# Editing an antibody against a Faecalibacterium Tat signal sequence protein

The target is a Faecalibacterium protein annotated as a Tat (twin-arginine translocation) pathway signal sequence, and the sequence here may be a single domain. The site spans strands rich in hydrophobic side chains, along with neighboring loops and several charged residues.

Target sequence: MKNITRRGFLQLMAATALVCATAPLTGCGKKNKKKLIIGTWYRQGSDDLAFTIYDDGTCMIDNDYGKGTWSIANEDQFTLTGFYGNSEIFTIIAIDKKSVTFGPPNADKNTDQTIVFWHTAEDAKNNAG

Starting antibody Fv: VH: EVQLVQSGAEVKKPGSSVKVSCKASGYPFRRDNISWVRQAPGQGLEWMGEIITAFEFAYYAQKFQGRVTITADESTSTAYMELSSLRSEDTAVYYCARLRDDEDLPPYWGQGTLVTVSS VL: NFMLTQPHSVSESPGKTVTISCTRSSGSIGDEDVQWYQQRPGSAPTTVIYRNDKRPSGVPDRFSGSIDSSSNSASLTISGLKTEDEADYYCQSYDYINGYYVFGGGTKLTVL

Co-folded model of the target and the binder:
């Protein structure tokens, strides 16, 4: 068996997650966060689309730049691919119907290292401060 | 040709701050991350933090949390690292680097910026 | 966080082969790709191996990388040593759980 790196492992996990998606995407547990993360996202203070999360487990970075996948593990560890084949892991600090706040991987919920995204460009601009 | 070109050497007093720039070219700025790594004289490489340029969101090593700020300006394709409350042990060469690779682009480094902290 | 441990120094004669080890303290060496950097005195690091065993364009094929799960380590092997190979060598991996890049302590290669 050849060695599998995190990059190769994440690609394999994404394919496996898509094949088995009915339980994780429609099941219990953290279904609320999985429903809330779906859609378009604009960085706070910007009217440029940052990424889009689709309910089939795929994502897009910017408009059309990097197609990838997404998953949520351990209740709050959000993985997003599409950065030229690279992946990023964020902690979901908070999420509701309008916004999501991310921190670094495995961040303490009290971290001050955060970034906020909004579902609409209007809300992203209105909350620039 | 992909390049990371850094600002010039600086001499600073203890208690002050330094801001080093890192201009990227030859590669789309929003498509990768820029790390900052320092090297004290005669010592090894020490990772300080990284910015996801597409999101303008930075991660920091715990040692530097609260003293380092990493930012990016897409309009100039430039990343910045600011280190505050400088001490003599912050004397080092500071590198920016793309430590993430892709299939055709291995990690690569800027030329380094010497920051000397002395009274 | 895990550590990457390298020997402090190694030496060998021109024309011979040297192997520099990089041992991961916890978790598996195979969890993330290992990179190797060469740093000559007064210069920035340059990549000689990435993704465990790939050579960037321009790096001679006498440089090779490997990983070994049984010893939980990566290795940089330089065959046909030349005096210009005298440099510091660093391994590097990534802690995806905590979002940190991890460097080995570095190995000074002396070519006699």
């Amino acid at each position: 068996m050849k060695n599998i790196t995190r990059r190769g492992f994440l690609q394999l996990m994404a394919a496996t997650a898509l094949v088995c998606a009915t339980a994780p995407l429609t099941g219990c547990g953290k279904k609320n966060k999985k429903k809330l993360i779906i859609g378009t996202w604009y960085r706070q203070g910007s009217d440029d689309l940052a990424f889009t999360i689709y309910d089939d487990g795929t994502c897009m970075i910017d408009n059309d730049y990097g197609k990838g996948t997404w998953s949520i593990a351990n209740e709050d560890q959000f993985t997003l691919t599409g950065f030229y084949g690279n992946s990023e892991i964020f902690t979901i600090i908070a999420i509701d119907k309008k916004s999501v706040t991310f921190g670094p991987p495995n961040a303490d919920k009290n971290t001050d290292q955060t970034i906020v995204f909004w579902h609409t460009a209007e809300d992203a601009k209105n909350n620039a401060g | 040709e992909v390049q990371l070109v850094q600002s010039g050497a600086e001499v600073k007093k203890p208690g002050s701050s330094v801001k080093v720039s890192c201009k990227a070219s030859g590669y789309p700025f929003r498509r990768d991350n820029i790390s900052w790594v320092r090297q004290a004289p005669g010592q090894g490489l020490e990772w300080m933090g990284e910015i996801i340029t597409a999101f303008e969101f930075a991660y920091y090593a715990q040692k530097f949390q609260g003293r380092v700020t990493i930012t990016a300006d897409e309009s100039t394709s430039t990343a910045y690292m600011e280190l505050s409350s400088l001490r003599s042990e912050d004397t080092a060469v500071y590198y920016c680097a793309r430590l993430r690779d892709d299939e055709d682009l291995p990690p690569y480094w800027g030329q380094g910026t010497l920051v000397t902290v002395s009274s | 966080n895990f550590m990457l441990t390298q020997p402090h120094s190694v030496s060998e004669s021109p024309g011979k082969t040297v192997t520099i080890s990089c041992t991961r303290s916890s978790g598996s060496i195979g969890d993330e790709d290992v990179q190797w950097y060469q740093q000559r005195p007064g210069s920035a690091p340059t990549t000689v191996i990435y993704r465990n065993d790939k050579r960037p364009s321009g790096v001679p094929d006498r440089f090779s990388g490997s990983i070994d799960s049984s010893s939980n380590s990566a290795s940089l092997t330089i065959s046909g040593l030349k005096t210009e190979d005298e440099a510091d060598y660093y391994c590097q991996s990534y802690d995806y759980i905590n979002g940190y890049y991890v460097f080995g302590g570095g190995t000074k290669l002396t070519v006699l």

Every structure and every effect on binding described here is computed, not measured. Numbering is sequential along each chain. Antibody residues are marked heavy or light, and all others belong to the target.

## Trial 1: heavy Arg31→Phe, heavy Phe55→Gln, light Glu32→His

What happens when CDR-H1, CDR-H2 and CDR-L1 change together? The edits are predicted to weaken binding. Heavy Phe55 lies against target Phe51, Leu80, Phe83, Phe90 and Phe117. Glutamine keeps only Phe51 and Phe90, though its backbone hydrogen-bonds to Arg43, and is probably too polar for this patch.

Heavy Phe31 leaves target Tyr65 and Tyr84 for Asn63, Asp64 and Asn86, light His32 loses the salt bridge to target Arg6, and the antibody shifts.

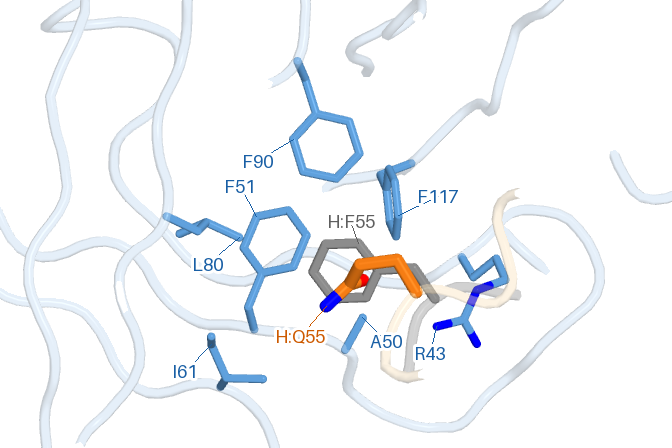
Heavy Phe55→Gln, with the old side chain gray, the new one orange, and target residues including Phe51, Leu80 and Phe90 blue. These views use one predicted model apiece and draw its polar contacts as dashes; some don't hold up in repeat predictions, and the text doesn't count them.

## Trial 2: heavy Arg31→Gly, heavy Phe57→Leu, light Glu32→His

How does the same histidine fare alongside two smaller heavy residues? Predicted binding weakens sharply, and the antibody cannot be placed reliably. In the starting design, heavy Phe57 of CDR-H2 rests on target Phe90, Gly103, Pro104 and Gln113 through Ile115. Leucine may cover that surface less well than a flat ring, but the other edits also remove contacting side chains.

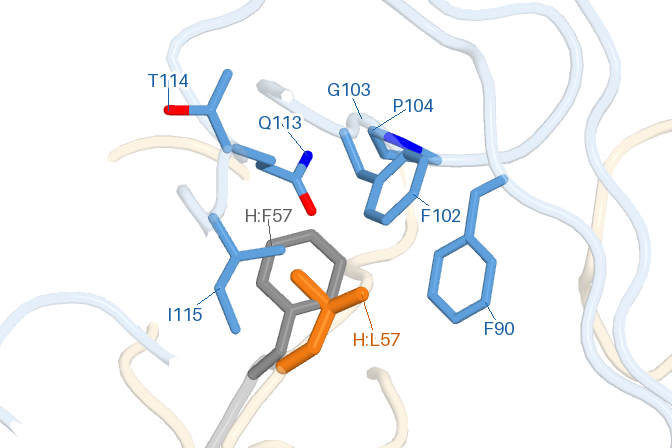
Heavy Phe57→Leu beside target Phe90, Pro104 and Ile115.

## Trial 3: heavy Glu56→Gln, heavy Arg100→Leu

What comes of removing a charge from both CDR-H2 and CDR-H3? This is predicted to impair binding severely, leaving no dependable pose. Heavy Glu56 forms a salt bridge with target Arg43. Heavy Arg100 forms one with target Glu88 and hydrogen-bonds to the Ser87 backbone. Neutral replacements cannot keep these charge pairs, which likely explains the loss.

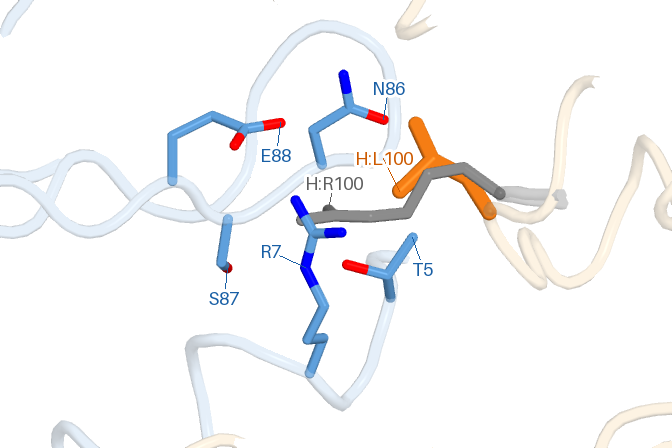
Heavy Arg100→Leu near target Asn86, Ser87 and Glu88.

## Trial 4: heavy Arg30→Trp, heavy Phe57→Leu, light Ile97→Gln

How does heavy Leu57 do in different company? Binding is again predicted to weaken greatly, with the placement uncertain. Tryptophan cannot replace the salt bridge from heavy Arg30, in CDR-H1, to target Asp62. Light Ile97, in CDR-L3, bonds to target Asn106 through its backbone, so that edit is harder to read. Suspicion of the leucine grows, though it is not tested alone.

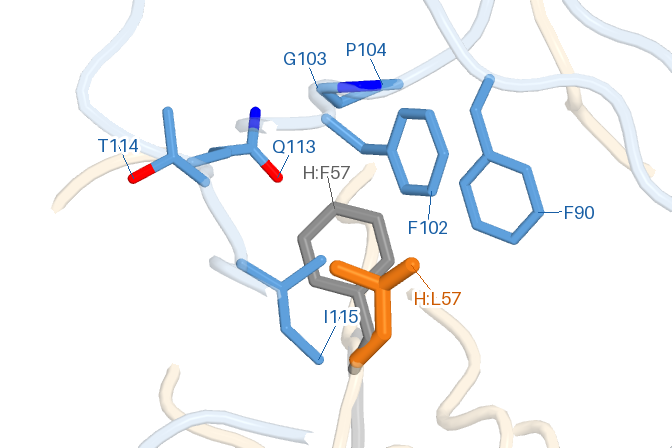
Heavy Phe57→Leu, laid onto the earlier pose, with target Phe90, Gly103 and Pro104.

## Trial 5: heavy Arg30→Lys, heavy Phe57→Ser, light Ile97→Val

What if those positions take lysine, serine and valine? The set is predicted to impair binding markedly, and no clear pose emerges. Lysine keeps the positive charge and valine stays hydrophobic. Serine is the most drastic change, so losing the ring against target Phe90 and Pro104 is the likeliest cause.

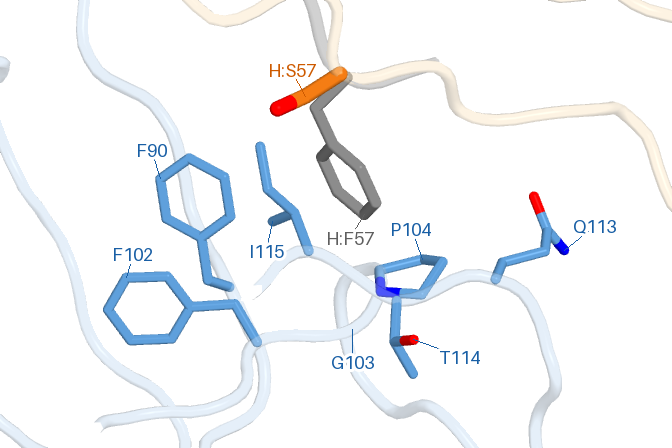
Heavy Phe57→Ser, overlaid on the earlier pose, with target Phe90, Pro104 and Ile115.

## Trial 6: heavy Ile52→Glu, light Gly99→Asn

How does the design respond to an acid in CDR-H2 and an amide in CDR-L3? Predicted binding becomes far weaker, without a trustworthy pose. Heavy Ile52 sits against target Glu88 and Phe90, and heavy Glu50 is already near that target acid, so another negative charge would probably be repelled. Light Gly99 only grazes target Pro105, but its edit may contribute. The starting design remains the best design so far.

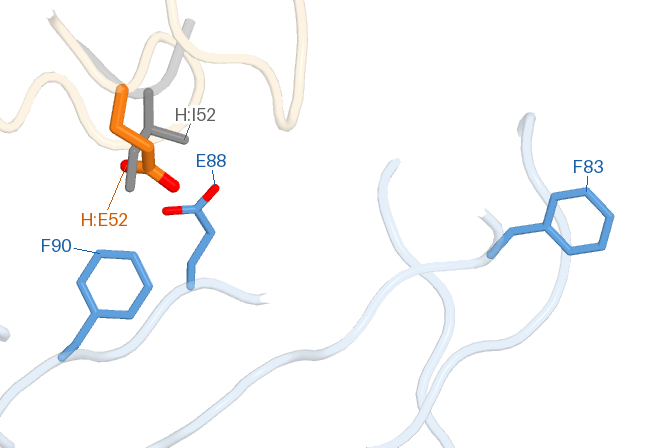
Heavy Ile52→Glu with target Phe83, Glu88 and Phe90.

## Trial 7: heavy Asp102→Thr, light Tyr96→Glu

What follows when CDR-H3 loses an acid and CDR-L3 gains one? The pair is predicted to improve binding, and both edits are carried forward. Heavy Thr102 settles against target Tyr84, which the aspartate hardly reaches. Light Glu96 keeps the contact with target Ile89 but not Arg6.

Bonds from heavy Asp101 to target Arg7 and from light Asp31 to target Arg6 also disappear, suggesting that these links to the target's N-terminal stretch are dispensable.

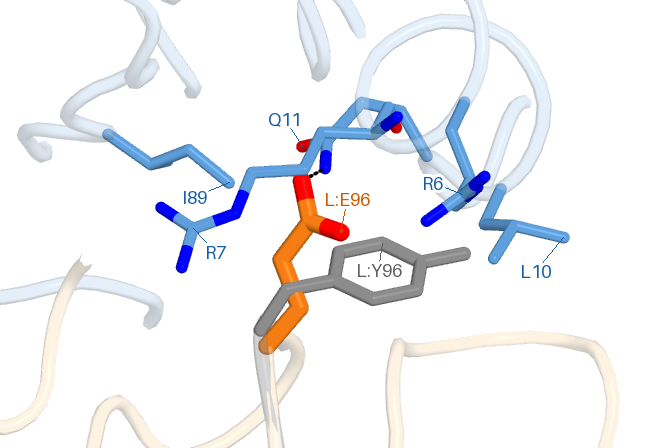
Light Tyr96→Glu with target Arg6, Arg7 and Ile89.

## Trial 8: heavy Thr53→Val, heavy Ala54→Ile, light Glu96→Leu

What do three branched hydrophobic residues bring? They are predicted to strengthen binding, and all join the best design so far. Where heavy Ala54 merely brushes target Asp62 and Phe83, isoleucine reaches Ala50, Ile61 and Asp62, plausibly filling spare room. Light Leu96 lies against target Ser87 and Glu88 instead of Ile89. Heavy position 53 makes no lasting contact either way.

New hydrogen bonds also join heavy Arg30 to the target Leu49 backbone and the heavy Ala58 backbone to target Gln113. No single edit can claim the gain.

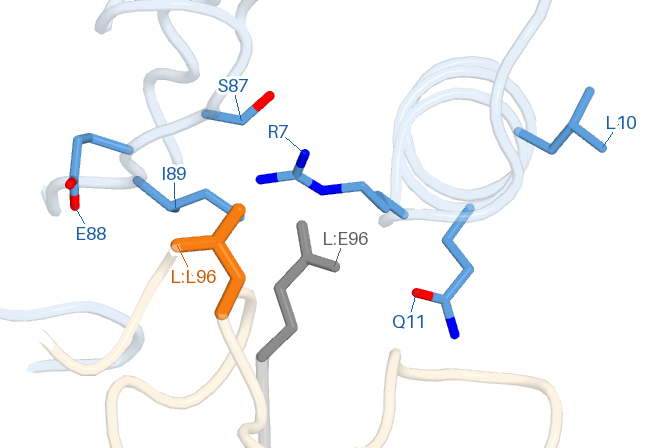
Light Glu96→Leu with target Ser87, Glu88 and Ile89.

## Trial 9: heavy Ile54→Trp, heavy Phe55→Tyr, heavy Arg100→Tyr

How do large aromatics suit these positions? They are predicted to impair binding badly, and the pose becomes uncertain. Tryptophan may overfill the space by target Ala50 and Asp62, while heavy Tyr55 brings a hydroxyl into a hydrophobic cluster. Heavy Tyr100 lacks the charge that pairs with target Glu88. Any of these could be responsible.

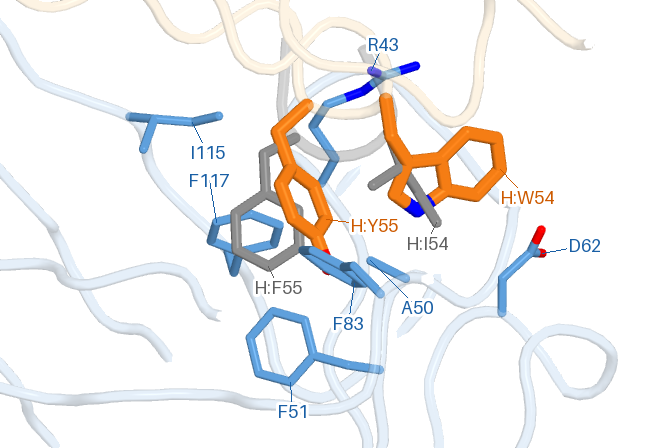
Heavy Phe55→Tyr and heavy Ile54→Trp with target Phe51, Asp62, Phe83 and Phe117.

## Trial 10: heavy Arg30→Val, light Asp31→Thr

What is the effect of a neutral replacement in each chain's first CDR? Binding is predicted to weaken greatly, and the antibody moves. Heavy Arg30 pairs with target Asp62 and bonds to the Leu49 backbone, whereas valine only skims Asp62 and Tyr84. Light position 31 has no stable contact before or after, which points to the arginine as the probable loss.

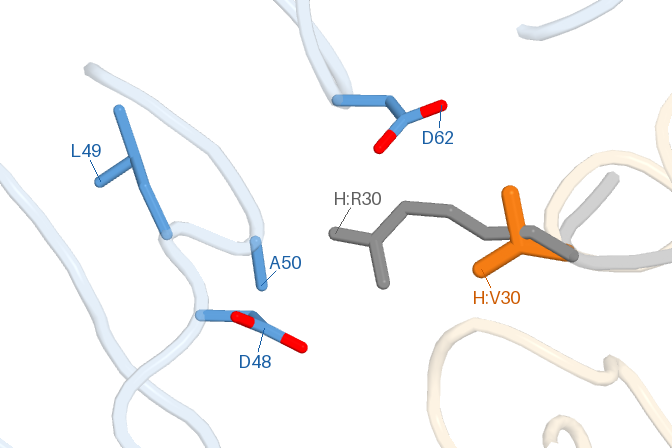
Heavy Arg30→Val with target Leu49, Ala50 and Asp62.

## Trial 11: heavy Asp101→Thr, light Asn52→Trp, light Leu96→Trp

Where do a threonine and two tryptophans take the design? Together they are predicted to impair binding. Heavy Thr101 loses the backbone hydrogen bond to target Asn86, and light position 52, in CDR-L2, stays out of steady contact. Light Trp96 touches target Arg6, Ser87 and Ile89 but gives up Glu88. The pose shifts and contacts form elsewhere, including heavy Ile54 with target Phe83, yet these apparently do not compensate.

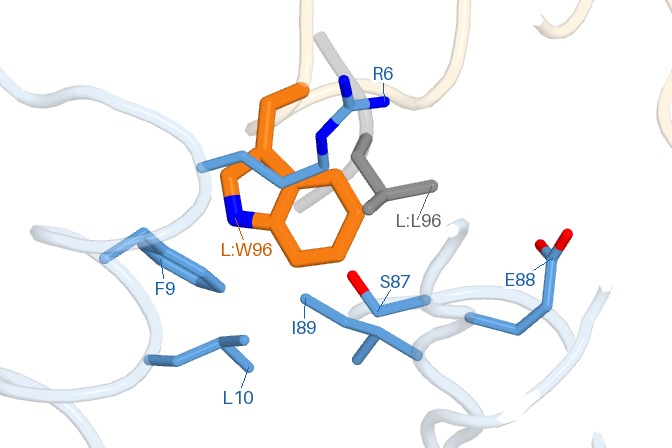
Light Leu96→Trp with target Arg6, Ser87 and Ile89.

## Trial 12: heavy Asp101→Trp, light Tyr94→Asp, light Gly99→Trp

What about a tryptophan in each third CDR, plus an aspartate? A large weakening of binding is predicted. Unlike the glycine, light Trp99 engages target Phe90, Pro104 and Pro105 and bonds to the Ile89 backbone. However, heavy Trp101 loses the bond to target Asn86, heavy Ala58 loses its bond to target Gln113, and light Leu96 leaves target Glu88. Light position 94 remains unengaged. The pose shifts, perhaps pushed by the added bulk.

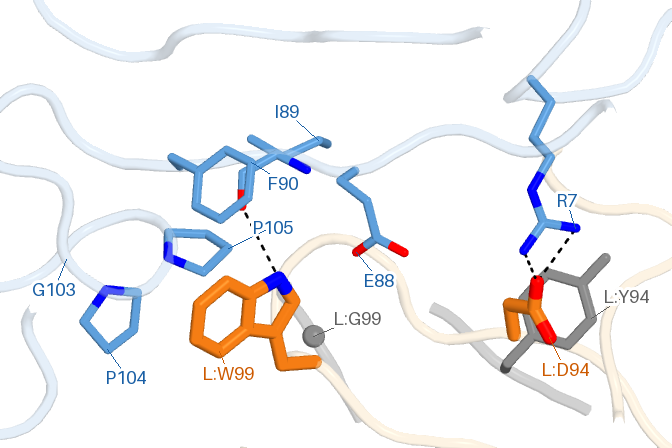
Light Gly99→Trp and light Tyr94→Asp with target Ile89, Phe90, Pro104 and Pro105.

## Trial 13: heavy Ile54→Glu, heavy Tyr59→Asn, light Leu96→Ala

How do an acid and two shorter side chains perform? They are predicted to weaken binding steeply, with no reliable placement. Heavy Glu54 would put a negative charge beside target Asp62. Asparagine probably cannot match the reach of heavy Tyr59 to target Pro105 and the Ile89 backbone, and light Ala96 offers less surface to target Ser87 and Glu88.

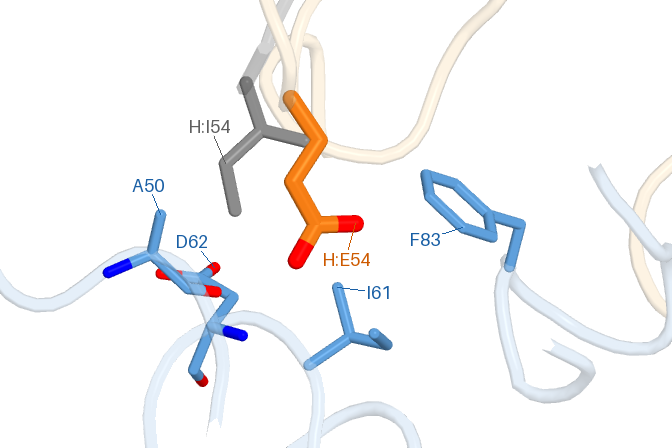
Heavy Ile54→Glu, laid onto the earlier pose, with target Ala50, Ile61, Asp62 and Phe83.

## Trial 14: heavy Asp32→His, heavy Asp104→Asn, light Ile97→Leu

What results from replacing two aspartates and exchanging isoleucine for its isomer? The combination is predicted to improve binding and becomes the best design so far. The contacts do not explain why. Neither heavy position touches the target steadily, and light Leu97 adds only a faint contact with target Gln77 to those with Ile89, Pro105 and Asn106.

The heavy chain even loses its hydrogen bond to target Leu49 and one to Gln113, and heavy Ile54 leaves target Ala50. Reduced negative charge might help, but that is conjecture.

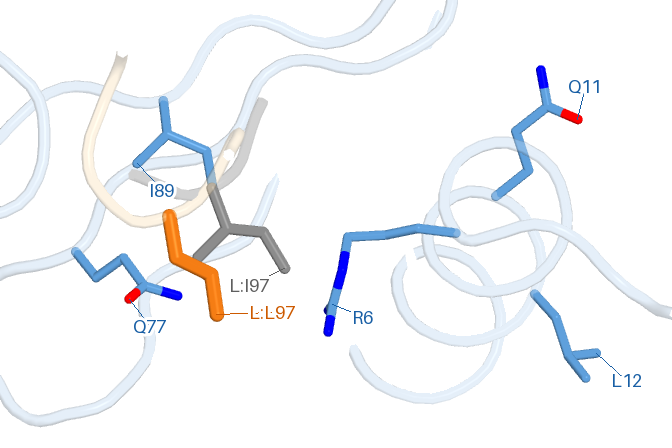
Light Ile97→Leu with target Gln77 and Ile89.

## Trial 15: heavy Arg31→His, light Gly30→Thr

What do histidine in CDR-H1 and threonine in CDR-L1 do? Predicted binding is essentially unchanged, so neither is kept. Heavy His31 preserves the packing against target Tyr65 and Tyr84 and adds hydrogen bonds to Asp62 and Tyr84. Heavy Arg30 meanwhile loses its packing against target Asp62, possibly offsetting them. Light Thr30 gains only glancing contact with target Asn3 through Arg6.

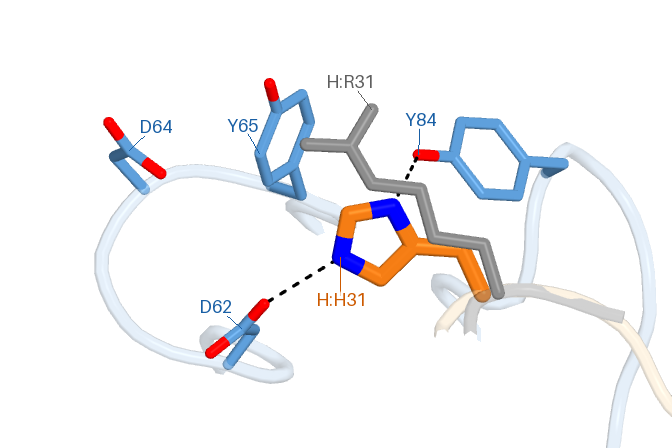
Heavy Arg31→His with target Asp62, Tyr65 and Tyr84.

## Trial 16: heavy Val53→Pro, heavy Thr102→Asp, light Leu97→Thr

How does the design take a proline, a restored aspartate and a threonine? They are predicted to impair binding and are dropped. Locally, little changes: heavy position 53 still has no steady partner, heavy Asp102 still meets target Tyr84, and light Thr97 remains peripheral. The cost may be indirect, since heavy Tyr59 leaves target Pro104 and light Asn98 loses its hydrogen bond to target Asn106.

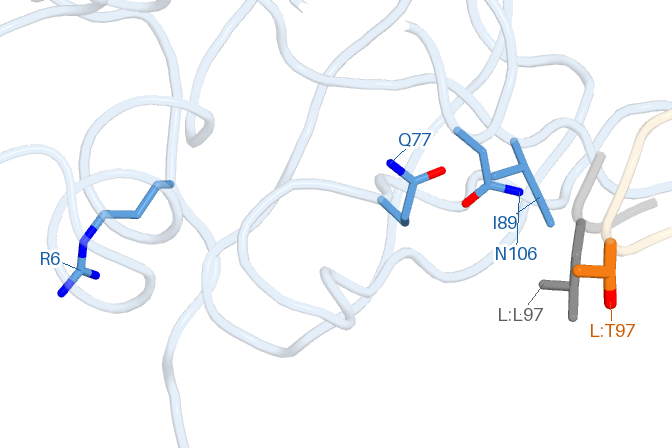
Light Leu97→Thr with target Gln77, Ile89 and Asn106.

## The final design

The overall best comes from trial 14 and is predicted to bind far better than the start. It carries heavy Asp32→His, Thr53→Val, Ala54→Ile, Asp102→Thr and Asp104→Asn, with light Tyr96→Leu and Ile97→Leu.

Final sequence: VH: EVQLVQSGAEVKKPGSSVKVSCKASGYPFRRHNISWVRQAPGQGLEWMGEIIVIFEFAYYAQKFQGRVTITADESTSTAYMELSSLRSEDTAVYYCARLRDTENLPPYWGQGTLVTVSS VL: NFMLTQPHSVSESPGKTVTISCTRSSGSIGDEDVQWYQQRPGSAPTTVIYRNDKRPSGVPDRFSGSIDSSSNSASLTISGLKTEDEADYYCQSYDLLNGYYVFGGGTKLTVL

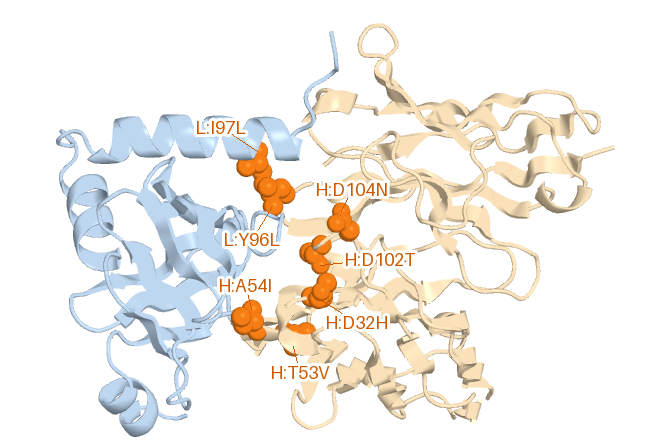
The final complex, with the target pale blue, the antibody pale orange, and side chains that differ from the start as orange spheres.

## What this target wants from a binder

The predictions favor a hydrophobic CDR-H2 at the core. Phenylalanine suits heavy 55, against target Phe51, Leu80, Phe83, Phe90 and Phe117, and heavy 57, against target Phe90, Pro104 and Ile115. Isoleucines at heavy 52 and 54 extend that packing.

Around the core, they favor complementary charges: heavy Arg30 with target Asp62, heavy Glu56 with target Arg43, and heavy Arg100 with target Glu88. At the edges, the favored design places heavy Thr102 on target Tyr84 and light Leu96 on target Ser87 and Ile89, and keeps the backbone bond from heavy Asp101 to target Asn86. Heavy 31 appears to accept arginine or histidine.

Because every trial combines edits, these preferences are inferences. The predictions argue against shrinking the core phenylalanines or making them polar, removing those salt bridges, placing acids beside target Asp62 or Glu88, and adding tryptophans that gain contacts while the pose shifts.